# Mutational review of a helical minibinder against RuvA

The target was RuvA from Alphaproteobacteria, a subunit of the complex that drives Holliday junction branch migration.

Target sequence: MIGRIKGQLIEKKNDRVVIDVHGIGYVVYVTEKTARSLSPGNEGRDISLFTELLVKEDLLQLIGFLTQTEKDWFNLLRSVQGIGAKVALTILNTLDANELLRAIRMKNELAFSSVSGIGSRMAQRLVVELSGRKDLAILEDEAVIEIRDENNEQTLNIIKRKEIQQDALSALQNLGFKSVEAKSAIDKIVAEDHINDASELVKEALRSLAKG

Starting binder, 73 residues: SRPAALAEVRRLKREIRRRIKAFGDGKDTSPENIDMINTLQGQATMIAYPRSKKLMRQLRRLVMKFSRLLRAQ

Structure prediction before any mutation:
């Protein structure tokens, strides 16, 4: 329903932020790690979060993530019986994507049981159920990239690069190119070059699409 | 600021139009002009994209016009 939010950060608490999107303040629940990493005072630049909308009986909650990978982990963790949104966020606040993947690959139950609210039975269930999942392969591909960049600066560079690609794709769609054509052009350019500027990415995509 | 950003898009749009005309008239068909047109289109697009649907429609028309001229070579 709501998969991403982009706007200015106007309030920050330990477990949530308020993002102003054209005069509407969205309350977005986040991990404490995510809240600490967000800077108030966006100097002409918006904050962008991937989101998941949770629907309860009389409560709608918007959950926010810095990366698509983290959102995918949230949904994968919640697929395990006994793991709700609150526990899934606690896991993500305690273990990053690399630590999660390593814990599953190494069958490290102690990594999960160290998380508040997870006992030894649930830790075992997490390891067993997640190690057999086909969609783990997608997360492994993303985690391999993140393993190479273990510090915050490299992690921020990965996030920034993904945002640049998404912005360029959206801009090309607004110029009238079909999503498949625009995505293909961007993917080819990124495979050949490390472009870190959205306008340069659009330039190279337009060069390719004009001949095609 | 938004007014300054939109003014810059309009400036870039005029320069893009001038260079496309020079290309279409055969007065400047150099690879350097082609590269500059694409560079300016990328810059103008990224400034206009979050700010003005009207300017994006105008930029789209310039992009398609240049694409047709390139294919006609």
């Amino acid at each position: 329903m709501i998969g991403r939010i982009k706007g200015q950060l106007i309030e920050k608490k330990n477990d949530r932020v308020v993002i102003d999107v054209h005069g509407i303040g969205y309350v977005v629940y986040v991990t404490e790690k995510t809240a600490r990493s967000l800077s108030p005072g966006n100097e002409g630049r918006d904050i962008s979060l991937f989101t998941e909308l949770l629907v309860k009986e009389d409560l709608l909650q918007l959950i926010g993530f810095l990366t698509q990978t983290e959102k995918d982990w949230f949904n994968l963790l919640r697929s395990v019986q006994g793991i709700g949104a609150k526990v899934a966020l606690t896991i993500l606040n305690t273990l990053d994507a690399n630590e999660l993947l390593r814990a599953i690959r190494m069958k490290n139950e102690l990594a999960f049981s160290s998380v508040s609210g997870i006992g030894s039975r649930m830790a075992q269930r997490l390891v067993v159920e997640l190690s057999g999942r086909k969609d783990l392969a997608i997360l492994e591909d993303e985690a391999v990239i993140e393993i190479r960049d273990e510090n915050n600066e490299q992690t921020l560079n990965i996030i920034k690069r993904k945002e640049i690609q998404q912005d360029a794709l959206s801009a090309l769609q607004n110029l009238g190119f079909k999503s498949v054509e625009a995505k293909s052009a961007i993917d080819k350019i990124v495979a050949e070059d490390h472009i870190n500027d959205a306008s340069e990415l659009v330039k190279e995509a337009l060069r390719s699409l004009a001949k095609g | 600021s938004r007014p300054a950003a939109l003014a810059e898009v309009r400036r870039l749009k005029r320069e893009i139009r001038r260079r496309i005309k020079a290309f279409g008239d055969g007065k400047d068909t150099s690879p350097e002009n082609i590269d500059m047109i694409n560079t300016l289109q990328g810059q103008a697009t990224m400034i206009a994209y979050p700010r003005s649907k009207k300017l994006m429609r105008q930029l789209r028309r310039l992009v398609m016009k240049f694409s047709r001229l390139l294919r006609a070579q």

The site was a mostly helical surface where the target's nonpolar L175, F177, V202 and L206 lay alongside its charged D167, K203 and R207. The binder met it with helices 2 and 3. All structures were modelled, and effects on binding were judged by computation rather than measured. Each trial was built on and compared with the incumbent, the best design up to that point.

## Trial 1: Q41W

Q41W was predicted to impair binding severely. The binder's Q41, on helix 2, had only grazed the target's L206, and with tryptophan there the complex could not be modelled reliably. The large indole may have needed more room than the position offered.

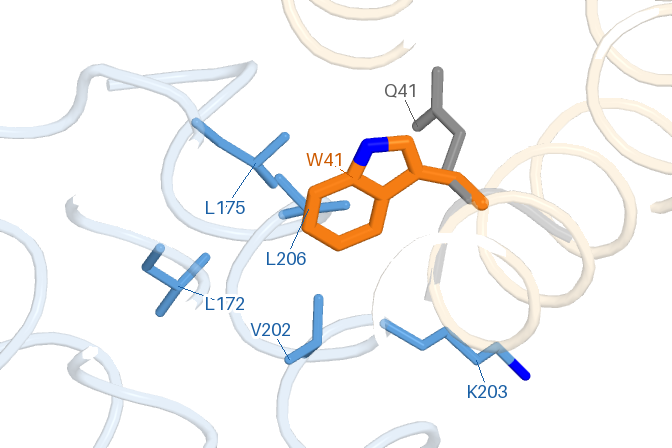
Q41W overlaid on the earlier pose near target L175, V202, K203 and L206, with the old side chain gray, the new one orange and target residues blue. Here and below, any dashes link polar atoms that lie close in one sampled model; the text goes by what most predictions agree on, which may be fewer bonds.

## Trial 2: Q43L

A large drop in affinity was expected from Q43L. Both glutamine and leucine at this helix 2 position made only glancing contact with the target's S199. The contacts did not explain the loss.

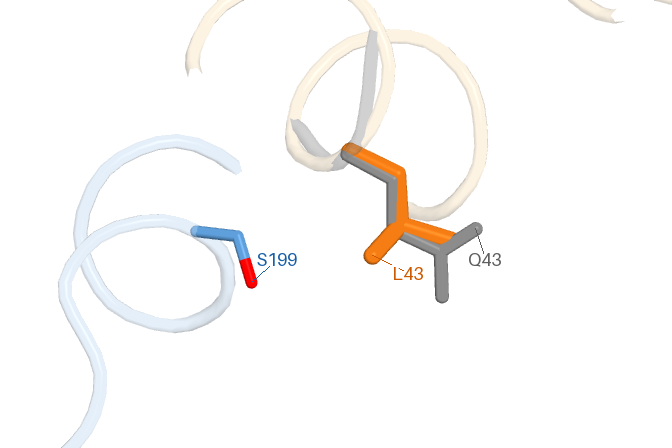
Q43L beside target S199.

## Trial 3: T39W/G42H

T39W/G42H was predicted to impair binding greatly. On helix 2, T39 had packed against and hydrogen-bonded to the target's K203, while G42 had lightly touched S199, V202, K203 and L206. The variant had no dependable pose. Losing the threonine hydroxyl or crowding the space over the glycine could each have been responsible.

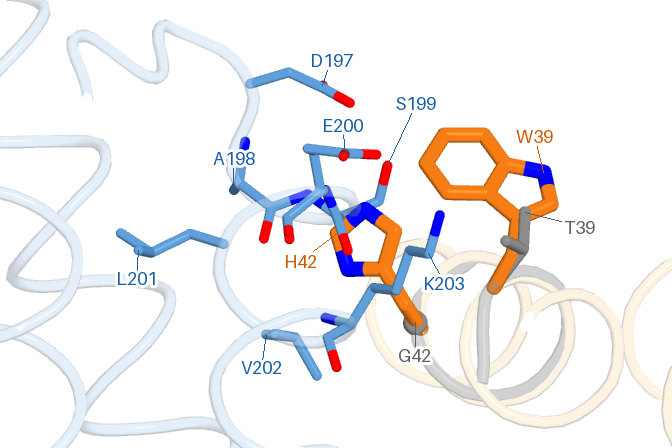
T39W/G42H overlaid on the earlier pose, with target D197 through K203.

## Trial 4: M46A/R60I

With M46A/R60I, expected affinity fell sharply. M46 on helix 2 had lain against the target's D167, A198, S199 and V202, and R60 on helix 3 against L175. No convincing complex emerged. Alanine probably left much of methionine's space empty, although the isoleucine may also have contributed.

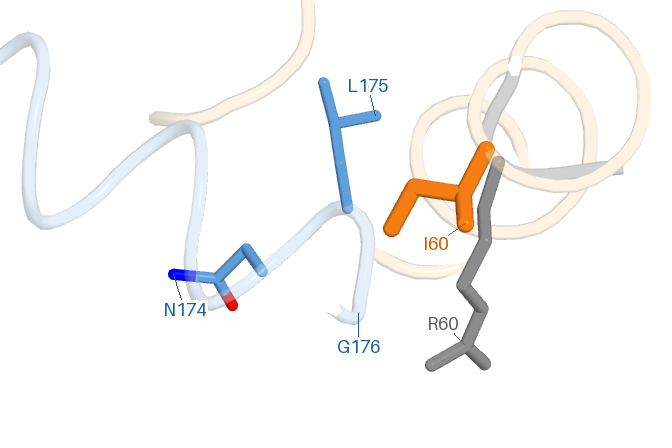
R60I overlaid on the earlier pose near target N174, L175 and G176.

## Trial 5: M56S

M56S was expected to reduce affinity substantially. The helix 3 methionine had packed against the target's N174 and L175, which serine scarcely reached. A new contact between the binder's T45 and the target's A171 did not compensate. A short, polar side chain seemed a poor cover for the leucine.

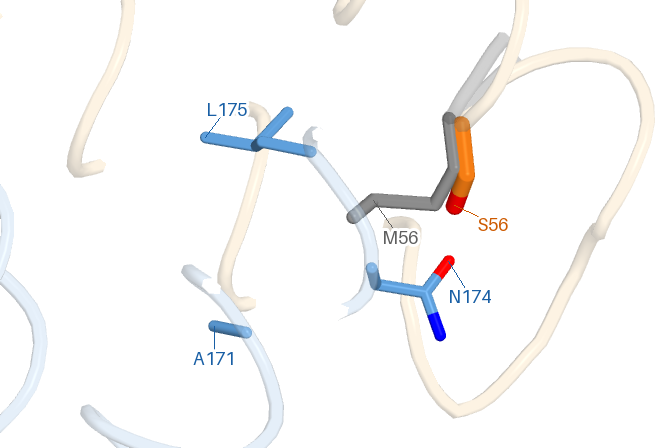
M56S with target A171, N174 and L175.

## Trial 6: D35L/M46F

The prediction for D35L/M46F was a severe impairment of binding. D35 on helix 2 had formed salt bridges with the target's K203 and R207, which leucine could not make. Phenylalanine put a rigid ring where flexible M46 had fitted against A198 and V202. The pose became uncertain, and either mutation could have been the cause.

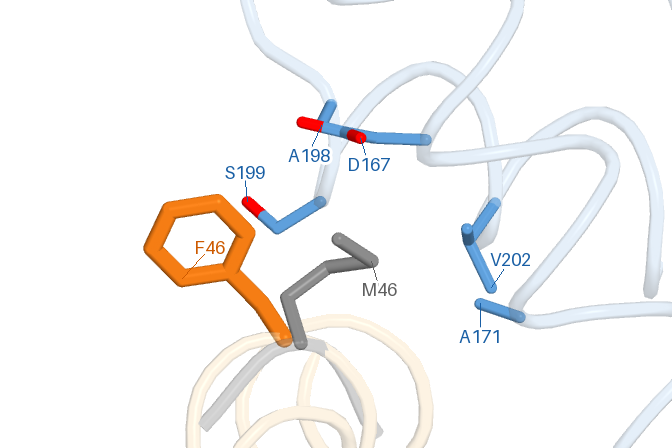
M46F overlaid on the earlier pose among target D167, A171, A198, S199 and V202.

## Trial 7: Q41V/R71Q

Q41V/R71Q was predicted to impair binding. Valine turned the light touch on the target's L206 into packing, but glutamine lost the hydrogen bond from R71, on helix 3, to the backbone of A210. The binder's T45 gained contact with A171, while T45 and M46 both left V202 and N38 left R207. These losses apparently outweighed the gains, though neither mutation was tested alone.

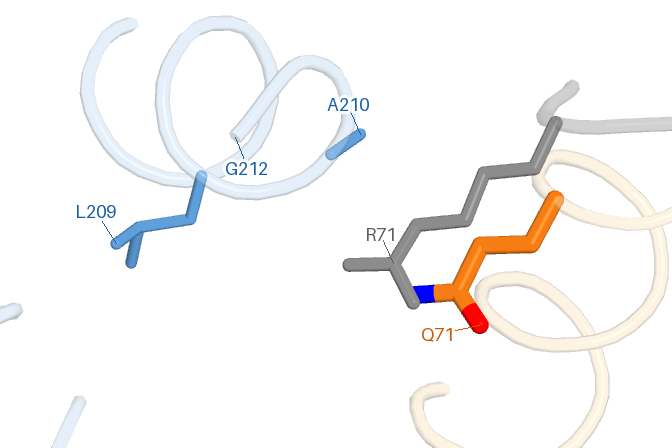
R71Q near target L209, A210 and G212.

## Trial 8: M46Q

On its own, M46Q was expected to reduce affinity drastically. Methionine's packing on the target's D167, A198, S199 and V202 gave way to a model with no trustworthy pose. Because glutamine is similar in length, the result suggested that this position needed nonpolar character as well as reach.

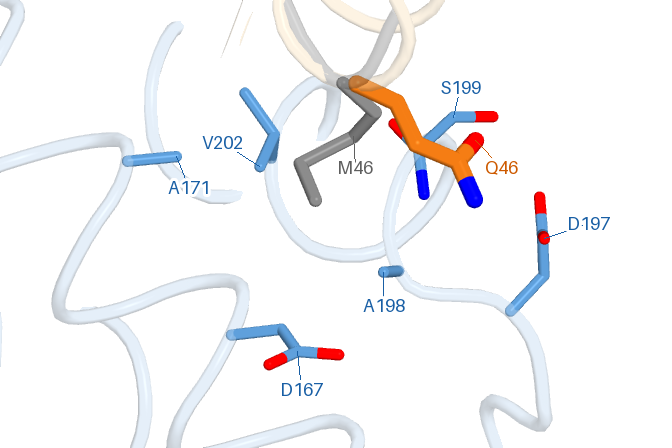
M46Q among target D167, A171, A198, S199 and V202.

## Trial 9: L59Q/R60A

Binding was predicted to be heavily impaired by L59Q/R60A. On helix 3, L59 had brushed the target's L175 and R60 had packed against it. Both replacements packed on L175, and the binder's M46 gained A171, but D35 lost its salt bridge to R207. That distant loss may have mattered, since the local contacts offered little explanation. The starting design remained the incumbent.

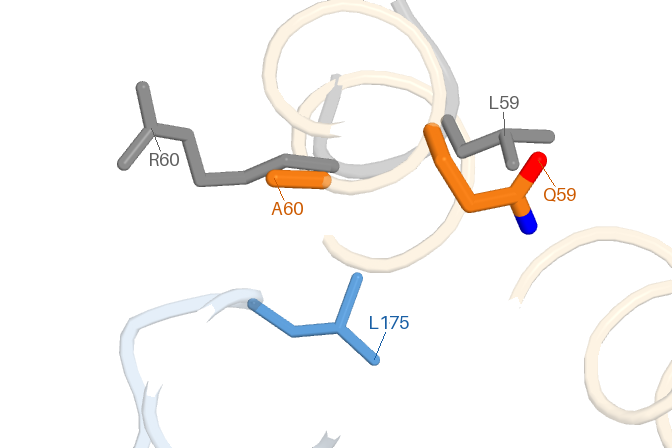
L59Q/R60A beside target L175, with the old binder overlaid on the new pose.

## Trial 10: N38Y

N38Y was predicted to improve binding. The helix 2 asparagine had packed on the target's R207. Tyrosine kept that contact and extended to L206, while the binder's M46 gained A171. The broad ring plausibly suited both the leucine and the aliphatic stem of the arginine. This variant became the incumbent.

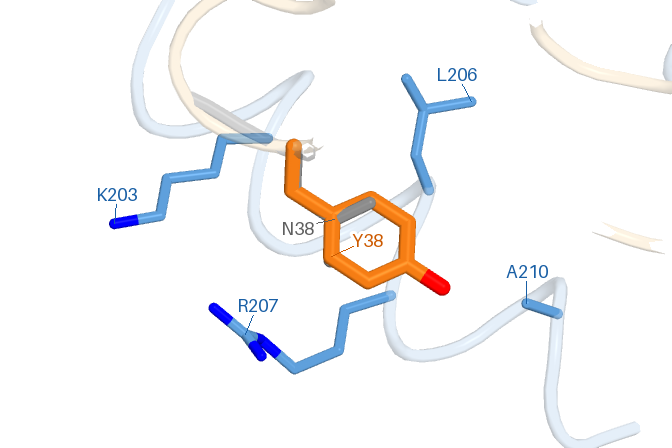
N38Y with target K203, L206, R207 and A210.

## Trial 11: R18K

R18K left expected affinity essentially unchanged. Neither residue at this helix 1 position made lasting contact with the target, and the positive charge was conserved. The mutation was not carried forward.

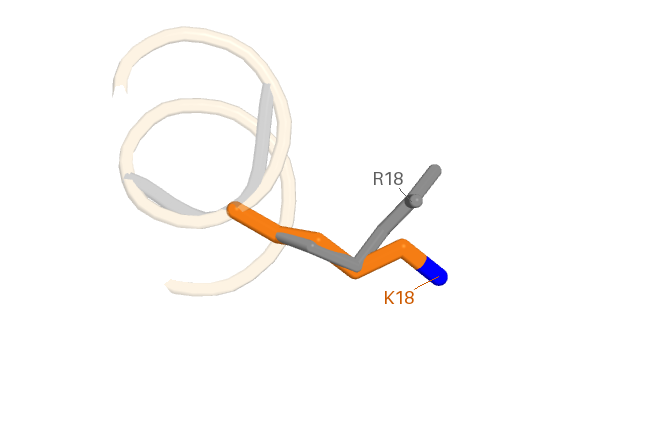
R18K, with the old binder overlaid on the new pose and no target residue close enough to draw.

## Trial 12: Y49F

No appreciable change in binding was predicted for Y49F. Phenylalanine packed on the target's S170, A171 and N174 just as the helix 2 tyrosine had, suggesting that the hydroxyl added little in this design. The incumbent kept Y49.

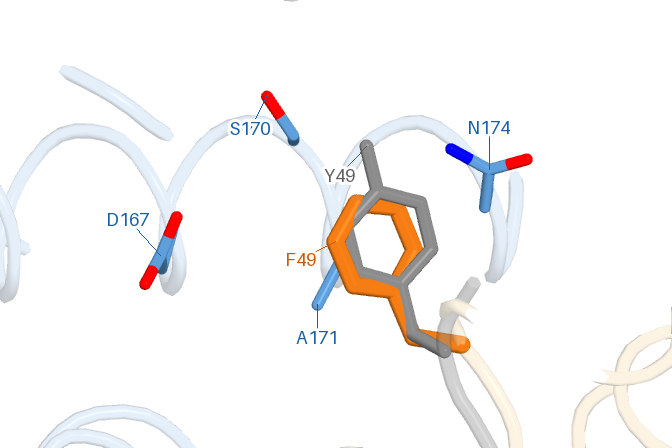
Y49F with target D167, S170, A171 and N174.

## Trial 13: R60Q

R60Q was expected to reduce affinity greatly. Arginine had rested against the target's L175, whereas glutamine held no consistent contact. The binder shifted, and its M46 lost A171. Arginine's long side chain may have helped seat helix 3, consistent with the poor predictions for the earlier variants carrying isoleucine or alanine here.

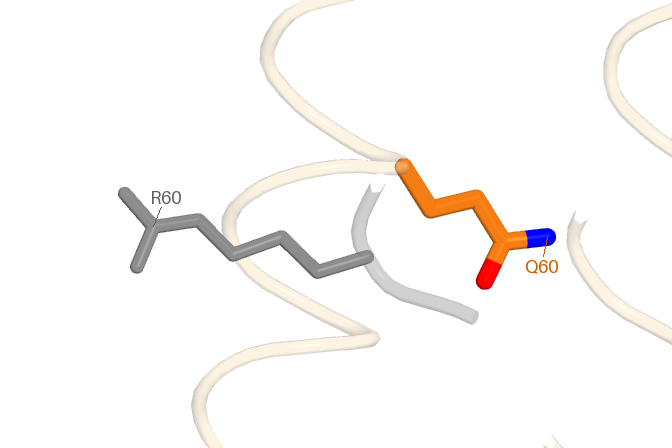
R60Q, with the old binder overlaid on the new pose and no target residue within drawing range.

## Trial 14: M46I/M64E

M46I/M64E was expected to enhance affinity. Isoleucine preserved methionine's packing on the target's D167, A198, S199 and V202, though not A171. On helix 3, glutamate gave up M64's contact with F177. Elsewhere, the binder's K53 gained a salt bridge to the target's E109, and V63 lost L206.

A compact nonpolar side chain at 46 and the new ion pair may both have helped, but the gain could not be assigned to either mutation. Both joined N38Y in the new incumbent.

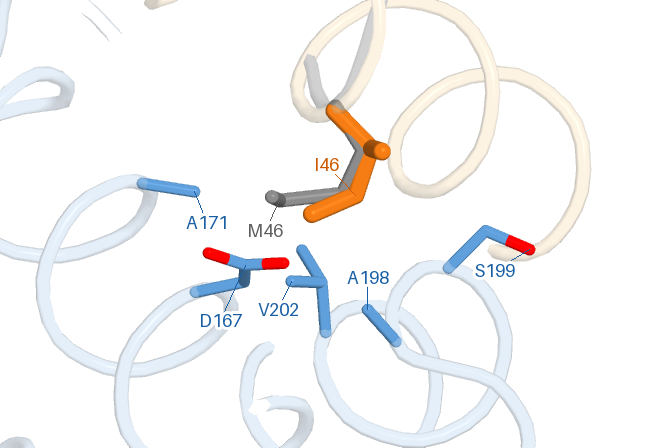
M46I among target D167, A171, A198, S199 and V202, with the old binder overlaid on the new pose.

## Trial 15: D35E/I46Y

Predicted binding was badly impaired by D35E/I46Y. Glutamate kept the salt bridges to the target's K203 and R207 but came close to the like-charged E204. Tyrosine retained D167, A198 and S199 and lost V202. The binder's Y49 gained D167, while its P50 lost packing on M106 and its K53 lost the bridge to E109. Charge repulsion and an oversized ring were both plausible causes.

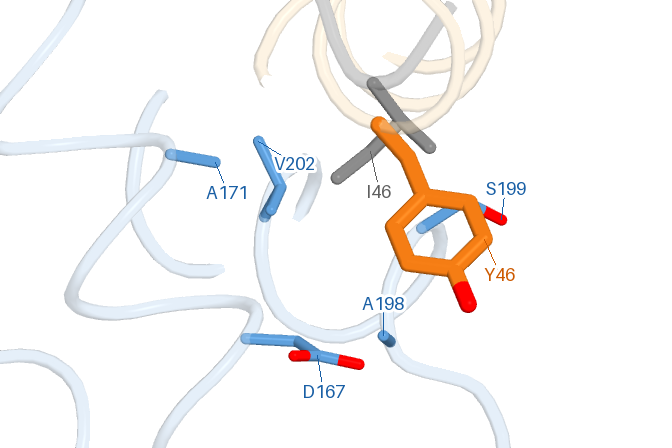
I46Y among target D167, A171, A198, S199 and V202.

## Trial 16: A4E

Expected affinity stayed about level with A4E. This helix 1 position had no persistent target contact as either alanine or glutamate, so the added charge probably had little to act on. The mutation was not kept.

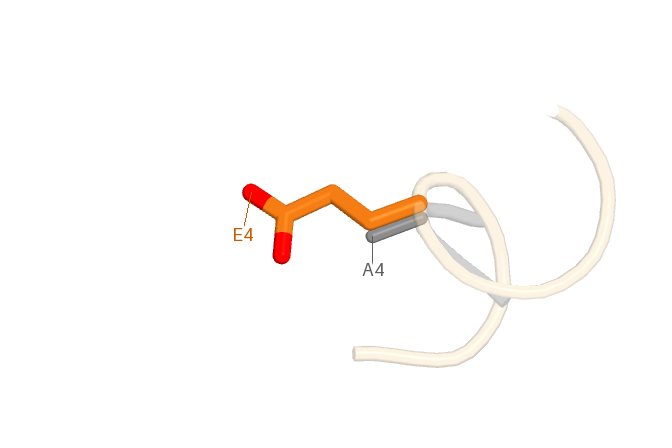
A4E, with no target residue near enough to show.

## The final design

The best design was the trial 14 variant, N38Y/M46I/M64E relative to the start. It was predicted to bind far better than the starting design, and its interface was modelled with confidence.

Final sequence: SRPAALAEVRRLKREIRRRIKAFGDGKDTSPENIDMIYTLQGQATIIAYPRSKKLMRQLRRLVEKFSRLLRAQ

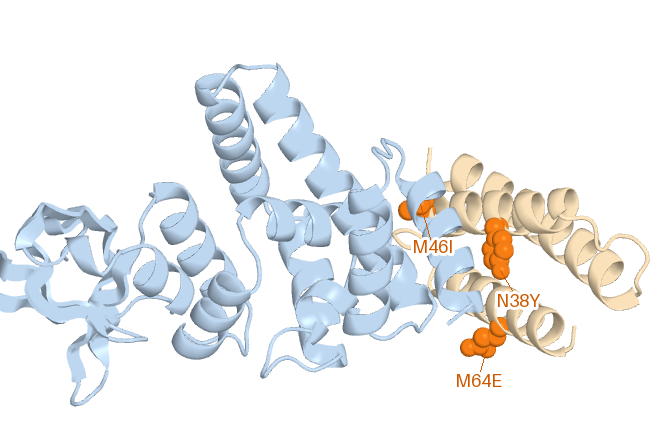
The final complex, with the target pale blue, the binder pale orange and side chains that differ from the start as orange spheres.

## What the predictions favor against RuvA

Around the target's K203, L206 and R207, the predictions favored an aromatic ring at binder position 38, the only single mutation predicted to improve binding. Beside it, D35 supplied salt bridges, T39 a hydrogen bond to K203, and Q41 packing on L206. Variants replacing D35 or T39 fared poorly, though each carried a second mutation.

Against the target's A198 and V202, binder position 46 appeared to need a medium-sized nonpolar side chain, isoleucine or methionine. Glutamine was unfavorable alone, as were alanine and aromatic rings in double mutants. Position 49 accepted tyrosine or phenylalanine before trial 14. In the final model, Y49 also hydrogen-bonded to the target's D167 and joined P50 against M106, with K53 pairing with E109.

Over the target's L175, the predictions favored the long side chains of the binder's M56 and R60, accompanied by T45 and V63. Methionine at 64 was dispensable, at least alongside M46I, and the two helix 1 substitutions made little difference. The clearest changes to avoid were shortening 56 or 60, making 46 polar, and placing tryptophan at 41 or leucine at 43, even though those last two positions had hardly touched the target at the start.